# A nanobody on the helical face of FliS

The surface this nanobody covers on FliS, a flagellar protein from Planctomycetota, is built mostly from neighbouring helices. Leucine, isoleucine, valine and phenylalanine side chains form a nonpolar strip there, bordered by arginines, acidic residues and amides.

Target sequence: MSQLGIYRKQSLSGGWTRIEMLVQIYDRAIASLDICCDALANGDNSLFSRHLIISQKAIVALHAGLKPEEDEVAYNVARLLHFVVVSIGEGRFADASRILKQLRSGFAAIIEEANQLEREGKIPAMASHDSYQSTA

Starting nanobody: EVQLVESGGGLVQTGGSLRLSCTASGSISDFLEMGWYRQVPGTQYELVAGIILESIKYYEDSVKGRFTISRDNAKNTLYLQMNSLKPEDTGMYYCAGLDQKTLRYSWGQGTQVTVSS

Predicted structure:
């Protein structure tokens, strides 16, 4: 079973897995939102503006990779990303960052489990290509 | 598998109040988001109120100012305080939680709220 079937499947080049790239995009958005918080507190408008743009681009990339019309989990993630965007628009950057941290944590846990099973030669059983769900 | 159990529903007159409770067999802190949903039979579920983490609350427009969602992790309970009830609030109310690991909802079995004229 693909544990990240909620994002579009893409051919990967280089040595990076799809999951590792996804986590990197989450981390980019989180770091930039945290910098936005600090920049506002310090009155550094240039730093704030630069990292606001970085965070918005990362969030767009995360959203663009979802197929919410095809998968319930993708829909749920898209809806949470909407609350991230709303929080940013309301100046609540810490709230936006906290939501992304929780989403990232879930994917990171899946990566570690999948990588461990791959190293042991034990891959979680997958349903057919037309089924994505089993008990977790 | 975490189970959610609702209580506090019942029959109430227009203008009355009810407090719904939802308890979990596991820890509600394992849910990234929790919420209350309602359904009139034959229709889709409608979000009534939600809470992300412990503090980010949102409400359907028709219940704003009348309903208050809250989450008490120490008591392992999600609440919905429902004031100034109207007949259109009638429905089956479900507690739901978005599991942080699976990103899927766990649903309760529902509690009936009936608001009479």
């Amino acid at each position: 079973m693909s544990q990240l079937g909620i994002y579009r499947k893409q051919s990967l080049s280089g040595g990076w897995t799809r999951i590792e790239m996804l986590v990197q995009i989450y981390d980019r958005a989180i770091a930039s939102l945290d910098i936005c918080c600090d920049a506002l507190a310090n009155g550094d408008n240039s730093l704030f503006s630069r990292h606001l743009i970085i965070s918005q681009k990362a969030i767009v990339a995360l959203h663009a990779g979802l197929k919410p019309e095809e998968d319930e989990v993708a829909y749920n993630v898209a809806r949470l990303l909407h609350f991230v965007v709303v929080s940013i628009g309301e100046g609540r950057f810490a709230d936006a960052s906290r939501i992304l941290k929780q989403l990232r944590s879930g994917f990171a846990a899946i990566i570690e489990e999948a990588n461990q099973l791959e190293r042991e030669g034990k891959i979680p059983a997958m349903a057919s290509h037309d089924s994505y769900q089993s008990t977790a | 598998e975490v189970q959610l159990v609702e209580s506090g529903g019942g029959l109430v007159q227009t203008g009355g109040s009810l407090r719904l409770s939802c308890t979990a067999s596991g820890s509600i802190s394992d849910f990234l988001e929790m919420g209350w949903y309602r359904q009139v039979p034959g229709t889709q579920y409608e979000l009534v109120a939600g809470i992300i983490l412990e503090s980010i609350k949102y409400y359907e427009d028709s219940v704003k100012g009348r309903f208050t969602i809250s989450r008490d992790n120490a008591k392992n309970t999600l609440y919905l305080q429902m004031n100034s009830l109207k007949p259109e609030d009638t429905g089956m109310y479900y507690c739901a939680g978005l599991d942080q690991k699976t990103l899927r909802y766990s649903w309760g079995q529902g509690t009936q709220v009936t608001v009479s004229s």

Both chains are numbered sequentially, with no antibody numbering scheme. Every structure here is a prediction, and every effect on binding is computed from those models rather than measured.

At the start, the binder's CDR1 reaches target Arg79, Leu80 and Gln102. CDR2 covers target Phe83, Arg98 and Ile99, while CDR3 lies along target Glu72, Val73 and Asn76. Each candidate is built on the working design, the best so far, and compared with it.

## Leu98Trp

Leu98Trp is predicted to impair binding. The binder's Leu98, in CDR3, rests against target Asn76 and Leu80, and with tryptophan there the complex cannot be modelled reliably. The indole may be too bulky for the space. Leucine stays.

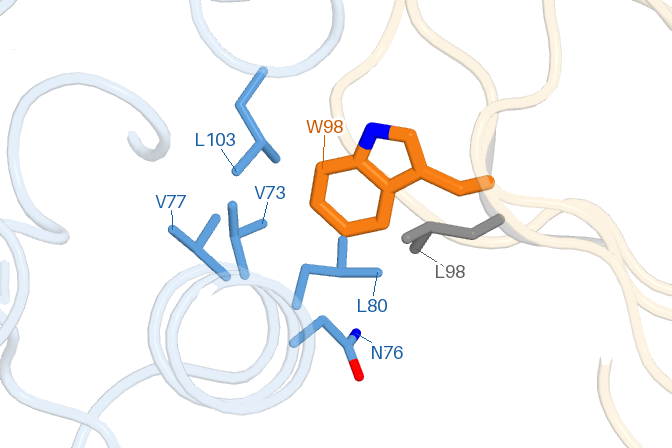
Leu98Trp beside target Asn76 and Leu80, with the old side chain gray, the new one orange and target residues blue. These views use one predicted model apiece and draw its polar contacts as dashes; the description keeps to bonds found in a majority of the models.

## Tyr58Ala

Computed binding drops sharply with Tyr58Ala. This CDR2 tyrosine lays its ring against target Phe83 and hydrogen-bonds to Arg79. Alanine can do neither, and no dependable binding geometry emerges. The mutation removes ring and hydroxyl together, so it cannot tell us which matters.

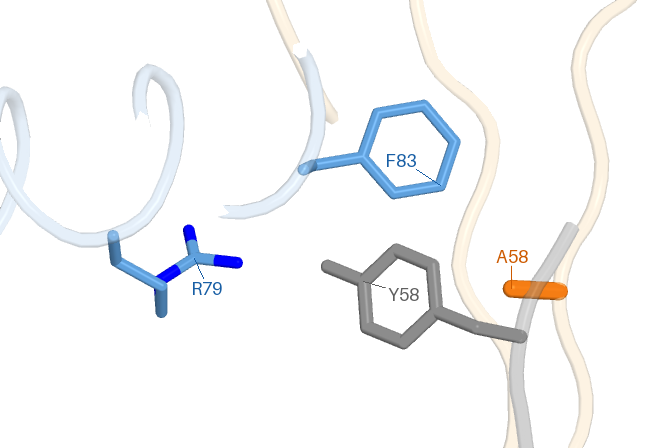
Tyr58Ala with target Arg79 and Phe83.

## Thr102Arg

Thr102Arg is predicted to improve binding greatly, and becomes the working design. The CDR3 threonine only grazes target Val73, and arginine does little more, brushing Gln3, Val73 and Ile110. The clearer change is nearby, where binder Gln100 now packs against target Gln102 and hydrogen-bonds to its backbone and to Ser105. The benefit may therefore be indirect, through how the loop sits.

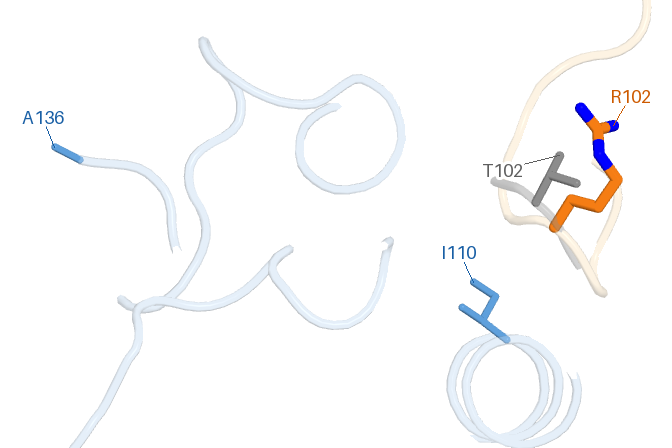
Thr102Arg with target Ile110 and Ala136.

## Leu103Phe

Leu103Phe ranks far worse and is set aside. The binder's leucine, in CDR3, contacts target Val73, Gly106 and Ile110. Phenylalanine gives up Ile110 but adds target Val77, Leu103 and Phe107, keeping the backbone hydrogen bond to Asn76. An aromatic ring looks well suited to such a nonpolar patch, and the contacts do not explain the loss.

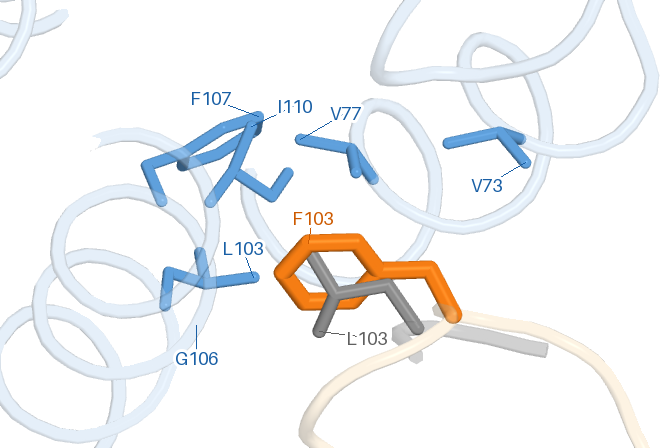
Leu103Phe among target Val73, Val77, Leu103, Gly106, Phe107 and Ile110.

## Ser55Asp

With Ser55Asp, predicted binding is much reduced. The CDR2 serine hardly reaches target Asp95, whereas aspartate forms a salt bridge with Arg98, and binder Ile56 gains contact with Phe83. Across the interface, however, binder Gln100 loses its packing and backbone hydrogen bond with target Gln102, and binder Leu103 leaves Ile110. Those CDR3 losses may outweigh the new charge pair, and serine is retained.

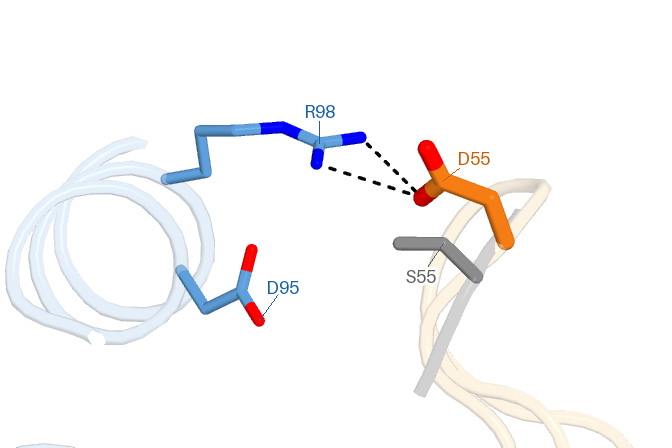
Ser55Asp with target Asp95 and Arg98.

## Ile52Leu

Computed binding goes down with Ile52Leu. Either isomer at this CDR2 position contacts target Leu80, Phe83 and Ile99, but the surroundings shift. Binder Leu103 picks up target Phe107, while binder Leu32 loses target Leu103 and binder Glu54 loses its salt bridge to Arg98. Isoleucine's particular shape probably seats the neighbouring residues better, and it stays.

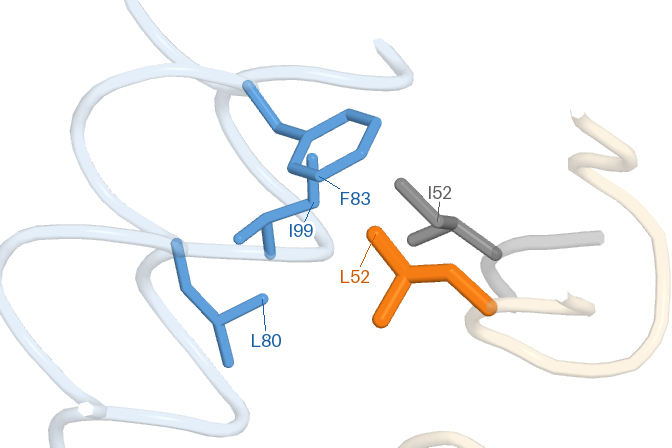
Ile52Leu against target Leu80, Phe83 and Ile99.

## Ile52Pro

Ile52Pro is predicted to impair binding severely. Where isoleucine meets target Leu80, Phe83 and Ile99, the proline variant yields no trustworthy placement of the nanobody. Proline has less reach, restricts the backbone and lacks an amide hydrogen, any of which could unsettle CDR2.

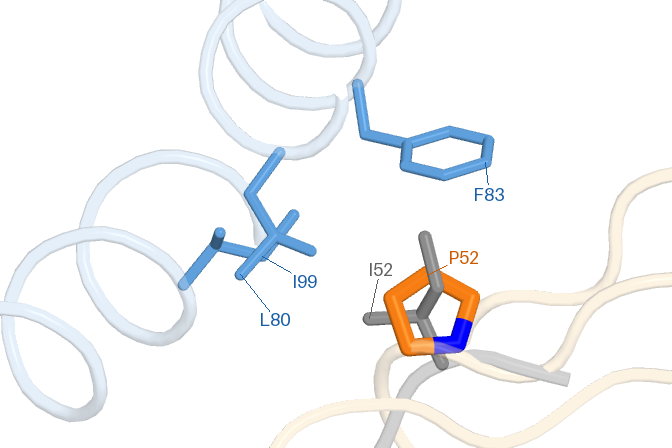
Ile52Pro with target Leu80, Phe83 and Ile99.

## Arg104Ser

Arg104Ser ranks worse than the working design. The CDR3 arginine pairs with target Glu72 and packs against Val73, using both its charge and its length. Serine makes only glancing contact with Gln3, Glu72 and Asn76. Binder Leu103 gains target Phe107, but that apparently does not compensate, and arginine is kept.

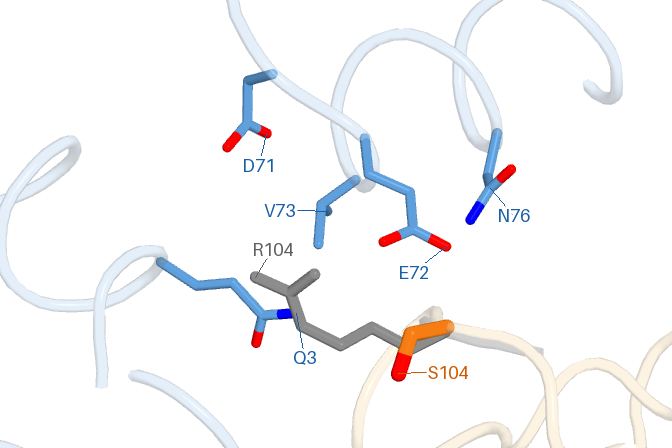
Arg104Ser near target Gln3, Asp71, Glu72, Val73 and Asn76.

## Arg102Asn

Predicted binding is reduced by Arg102Asn. Like the binder's arginine, asparagine just skims target Gln3, Val73 and Ile110, so the contacts offer no explanation. Arginine has now outranked both threonine and asparagine, perhaps through its length or charge, and it remains.

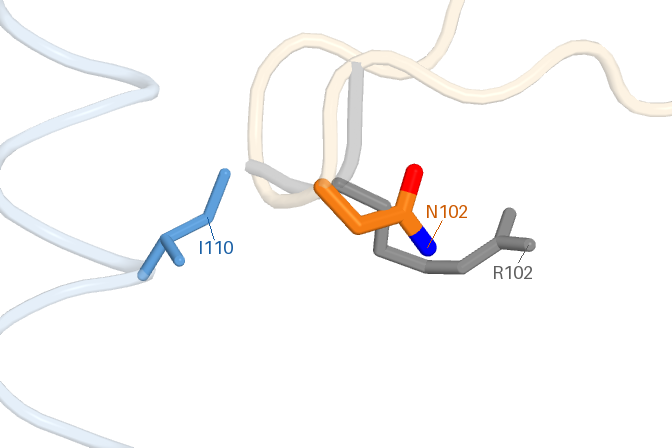
Arg102Asn near target Ile110.

## Ser55Asp + Gln100Lys + Leu103Phe

Computed binding goes up with Ser55Asp + Gln100Lys + Leu103Phe, and all three enter the working design. Binder Asp55 again pairs with target Arg98, and Phe103 again spreads over target Val73, Val77, Leu103, Gly106 and Phe107. Lys100 gives up the glutamine's hydrogen bonds and lies only loosely against target Gln102 and Gly106. Elsewhere, binder Ile56 gains target Phe83, while Leu32 loses target Leu103 and Ile52 loses Leu80.

Two of these mutations ranked far worse alone, with the same direct contacts. Perhaps they favor a seating that suits lysine better than glutamine at binder position 100. Gln100Lys is not tested alone, however, so the gain belongs to the combination.

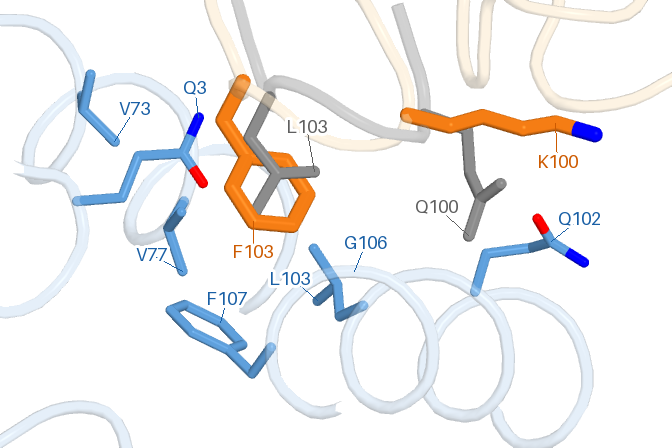
Leu103Phe and Gln100Lys with target Val73, Val77, Gln102, Leu103, Gly106 and Phe107.

## Leu98Thr

Leu98Thr ranks far worse. Threonine trades the leucine's packing on target Asn76 and Leu80 for a hydrogen bond to Arg79, and the nanobody shifts on the surface. Binder Ile56 comes off target Phe83, and Arg104 comes off Val73. Taken with the tryptophan result, this suggests a site that needs a medium-sized nonpolar side chain, so leucine stays.

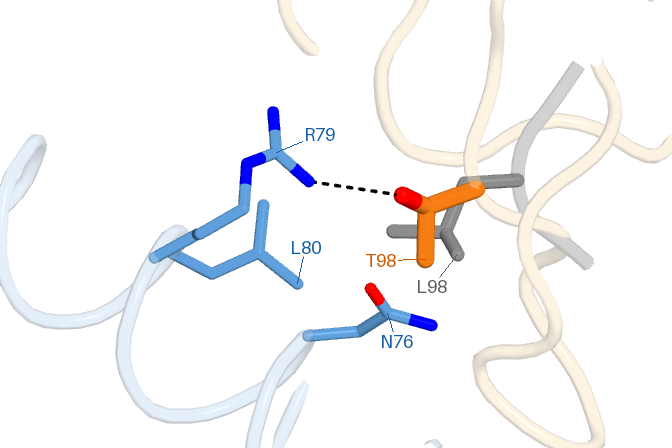
Leu98Thr with target Asn76, Arg79 and Leu80.

## Glu33Asn

A large fall in computed binding follows Glu33Asn. The CDR1 glutamate forms a salt bridge with target Arg79, while the shorter, neutral asparagine finds no consistent partner. Binder Tyr105 also loses its hydrogen bond to Arg79, although Lys100 settles against target Gln102. Leaving the target's arginine without its countercharge is the likely cost.

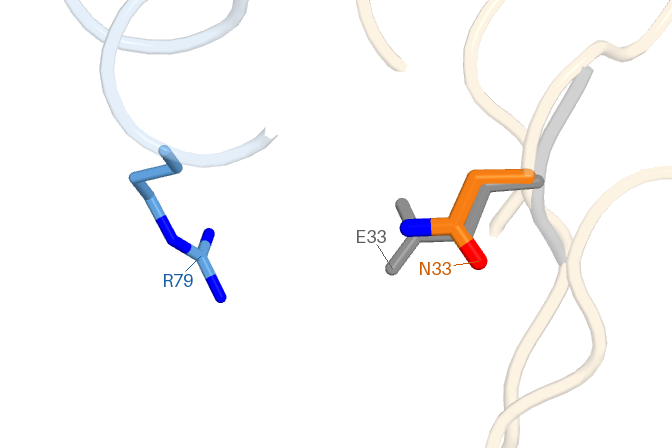
Glu33Asn opposite target Arg79.

## Lys100Asn

Lys100Asn is predicted to impair binding. Both side chains make only marginal contact with target Gln102 and Gly106, so the contacts do not account for the difference. Lysine's reach or charge may contribute something, and it stays in CDR3.

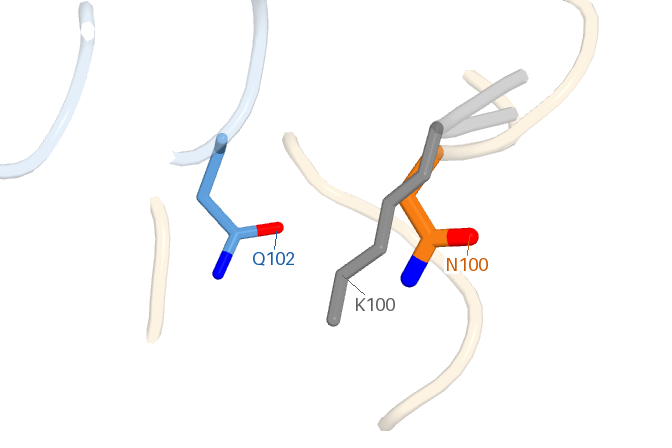
Lys100Asn beside target Gln102.

## Tyr105Thr

Predicted binding is improved by Tyr105Thr, which joins the working design. The CDR3 tyrosine packs against target Asn76 and hydrogen-bonds to Arg79. Threonine gives up both, but its backbone hydrogen-bonds to target Glu72, and binder Arg104 now packs against that glutamate as well as pairing with it. The smaller side chain may let this end of the loop settle closer to the helix.

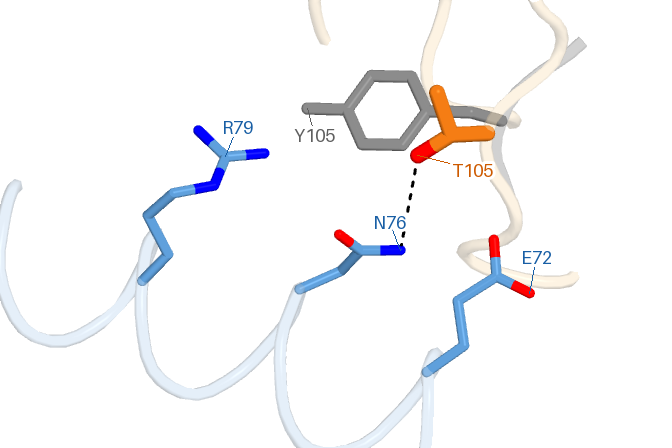
Tyr105Thr with target Glu72, Asn76 and Arg79.

## Tyr58His

Tyr58His leaves predicted binding essentially unchanged, and tyrosine is kept. By this stage the binder's Tyr58 packs on target Phe83 without its earlier hydrogen bond to Arg79, and histidine preserves that packing. Binder Arg102 also gains a backbone hydrogen bond to target Gln3. Set beside the earlier alanine result, this suggests that the ring matters more than the hydroxyl.

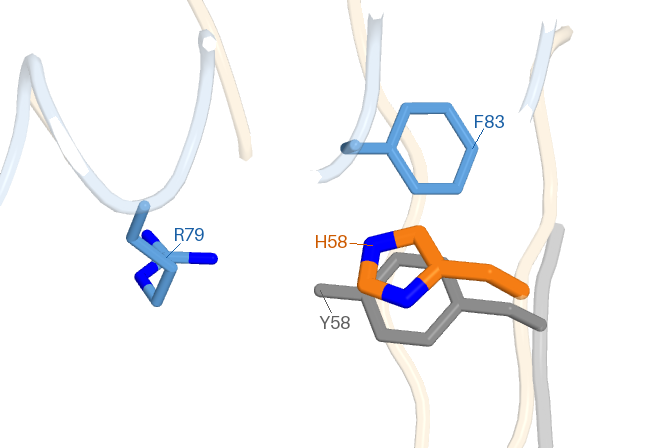
Tyr58His with target Arg79 and Phe83.

## Glu33Tyr

Glu33Tyr ranks far worse and is not carried forward. The salt bridge to target Arg79 disappears, and the tyrosine lies against Phe83 instead. Binder framework residues join in, with Tyr37 hydrogen-bonding to Arg79 and Leu47 packing on Phe83. Binder Ile56 moves from target Phe83 to Arg98, and Phe103 loses target Phe107. Both neutral replacements for Glu33 fare badly, which points to its charge as the important feature.

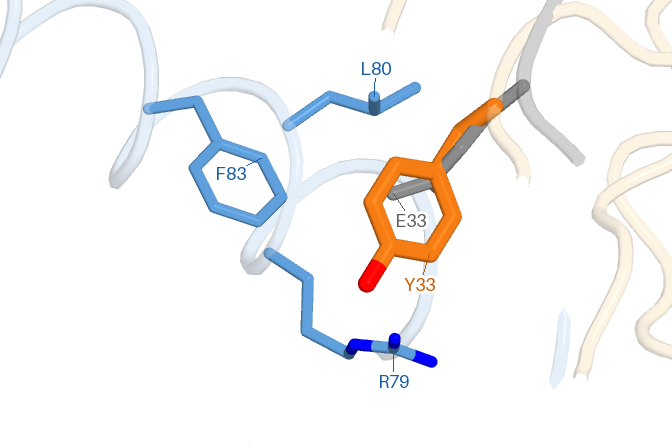
Glu33Tyr with target Arg79, Leu80 and Phe83.

## What this target wants from a binder

The best design carries Ser55Asp + Gln100Lys + Thr102Arg + Leu103Phe + Tyr105Thr. It ranks far better than the starting nanobody, and its interface is predicted with confidence.

Final nanobody: EVQLVESGGGLVQTGGSLRLSCTASGSISDFLEMGWYRQVPGTQYELVAGIILEDIKYYEDSVKGRFTISRDNAKNTLYLQMNSLKPEDTGMYYCAGLDKKRFRTSWGQGTQVTVSS

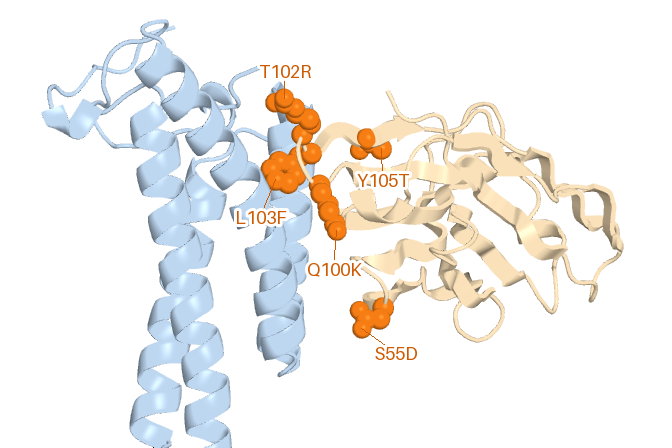
The whole final complex, with the target pale blue, the binder pale orange and the side chains that differ from the start as orange spheres.

The predictions favor closely fitted side chains over the nonpolar strip. On the binder, that means leucine at 98 against target Asn76 and Leu80, isoleucine at 52 against Phe83 and Ile99, and a ring at 58, tyrosine or histidine, against Phe83. Binder Leu32, Leu53 and Ile56 extend this packing, though they are never varied.

Around the strip, the models favor complementary charges, with binder Glu33 facing target Arg79 and binder Arg104 facing Glu72. In CDR3 they also prefer threonine to tyrosine at 105, arginine at 102, and lysine to asparagine at 100, although the last two positions make little direct contact. Binder Asp55, facing target Arg98, and Phe103, over the patch from Val73 to Phe107, are favored only in combination with each other and Lys100.

The predictions argue against removing the charge at binder positions 33 or 104, stripping the ring from 58, reshaping 52, or putting a bulky or small polar residue at 98. They also warn against judging a mutation by its new contacts alone, since an added salt bridge or broader packing can accompany weaker computed binding.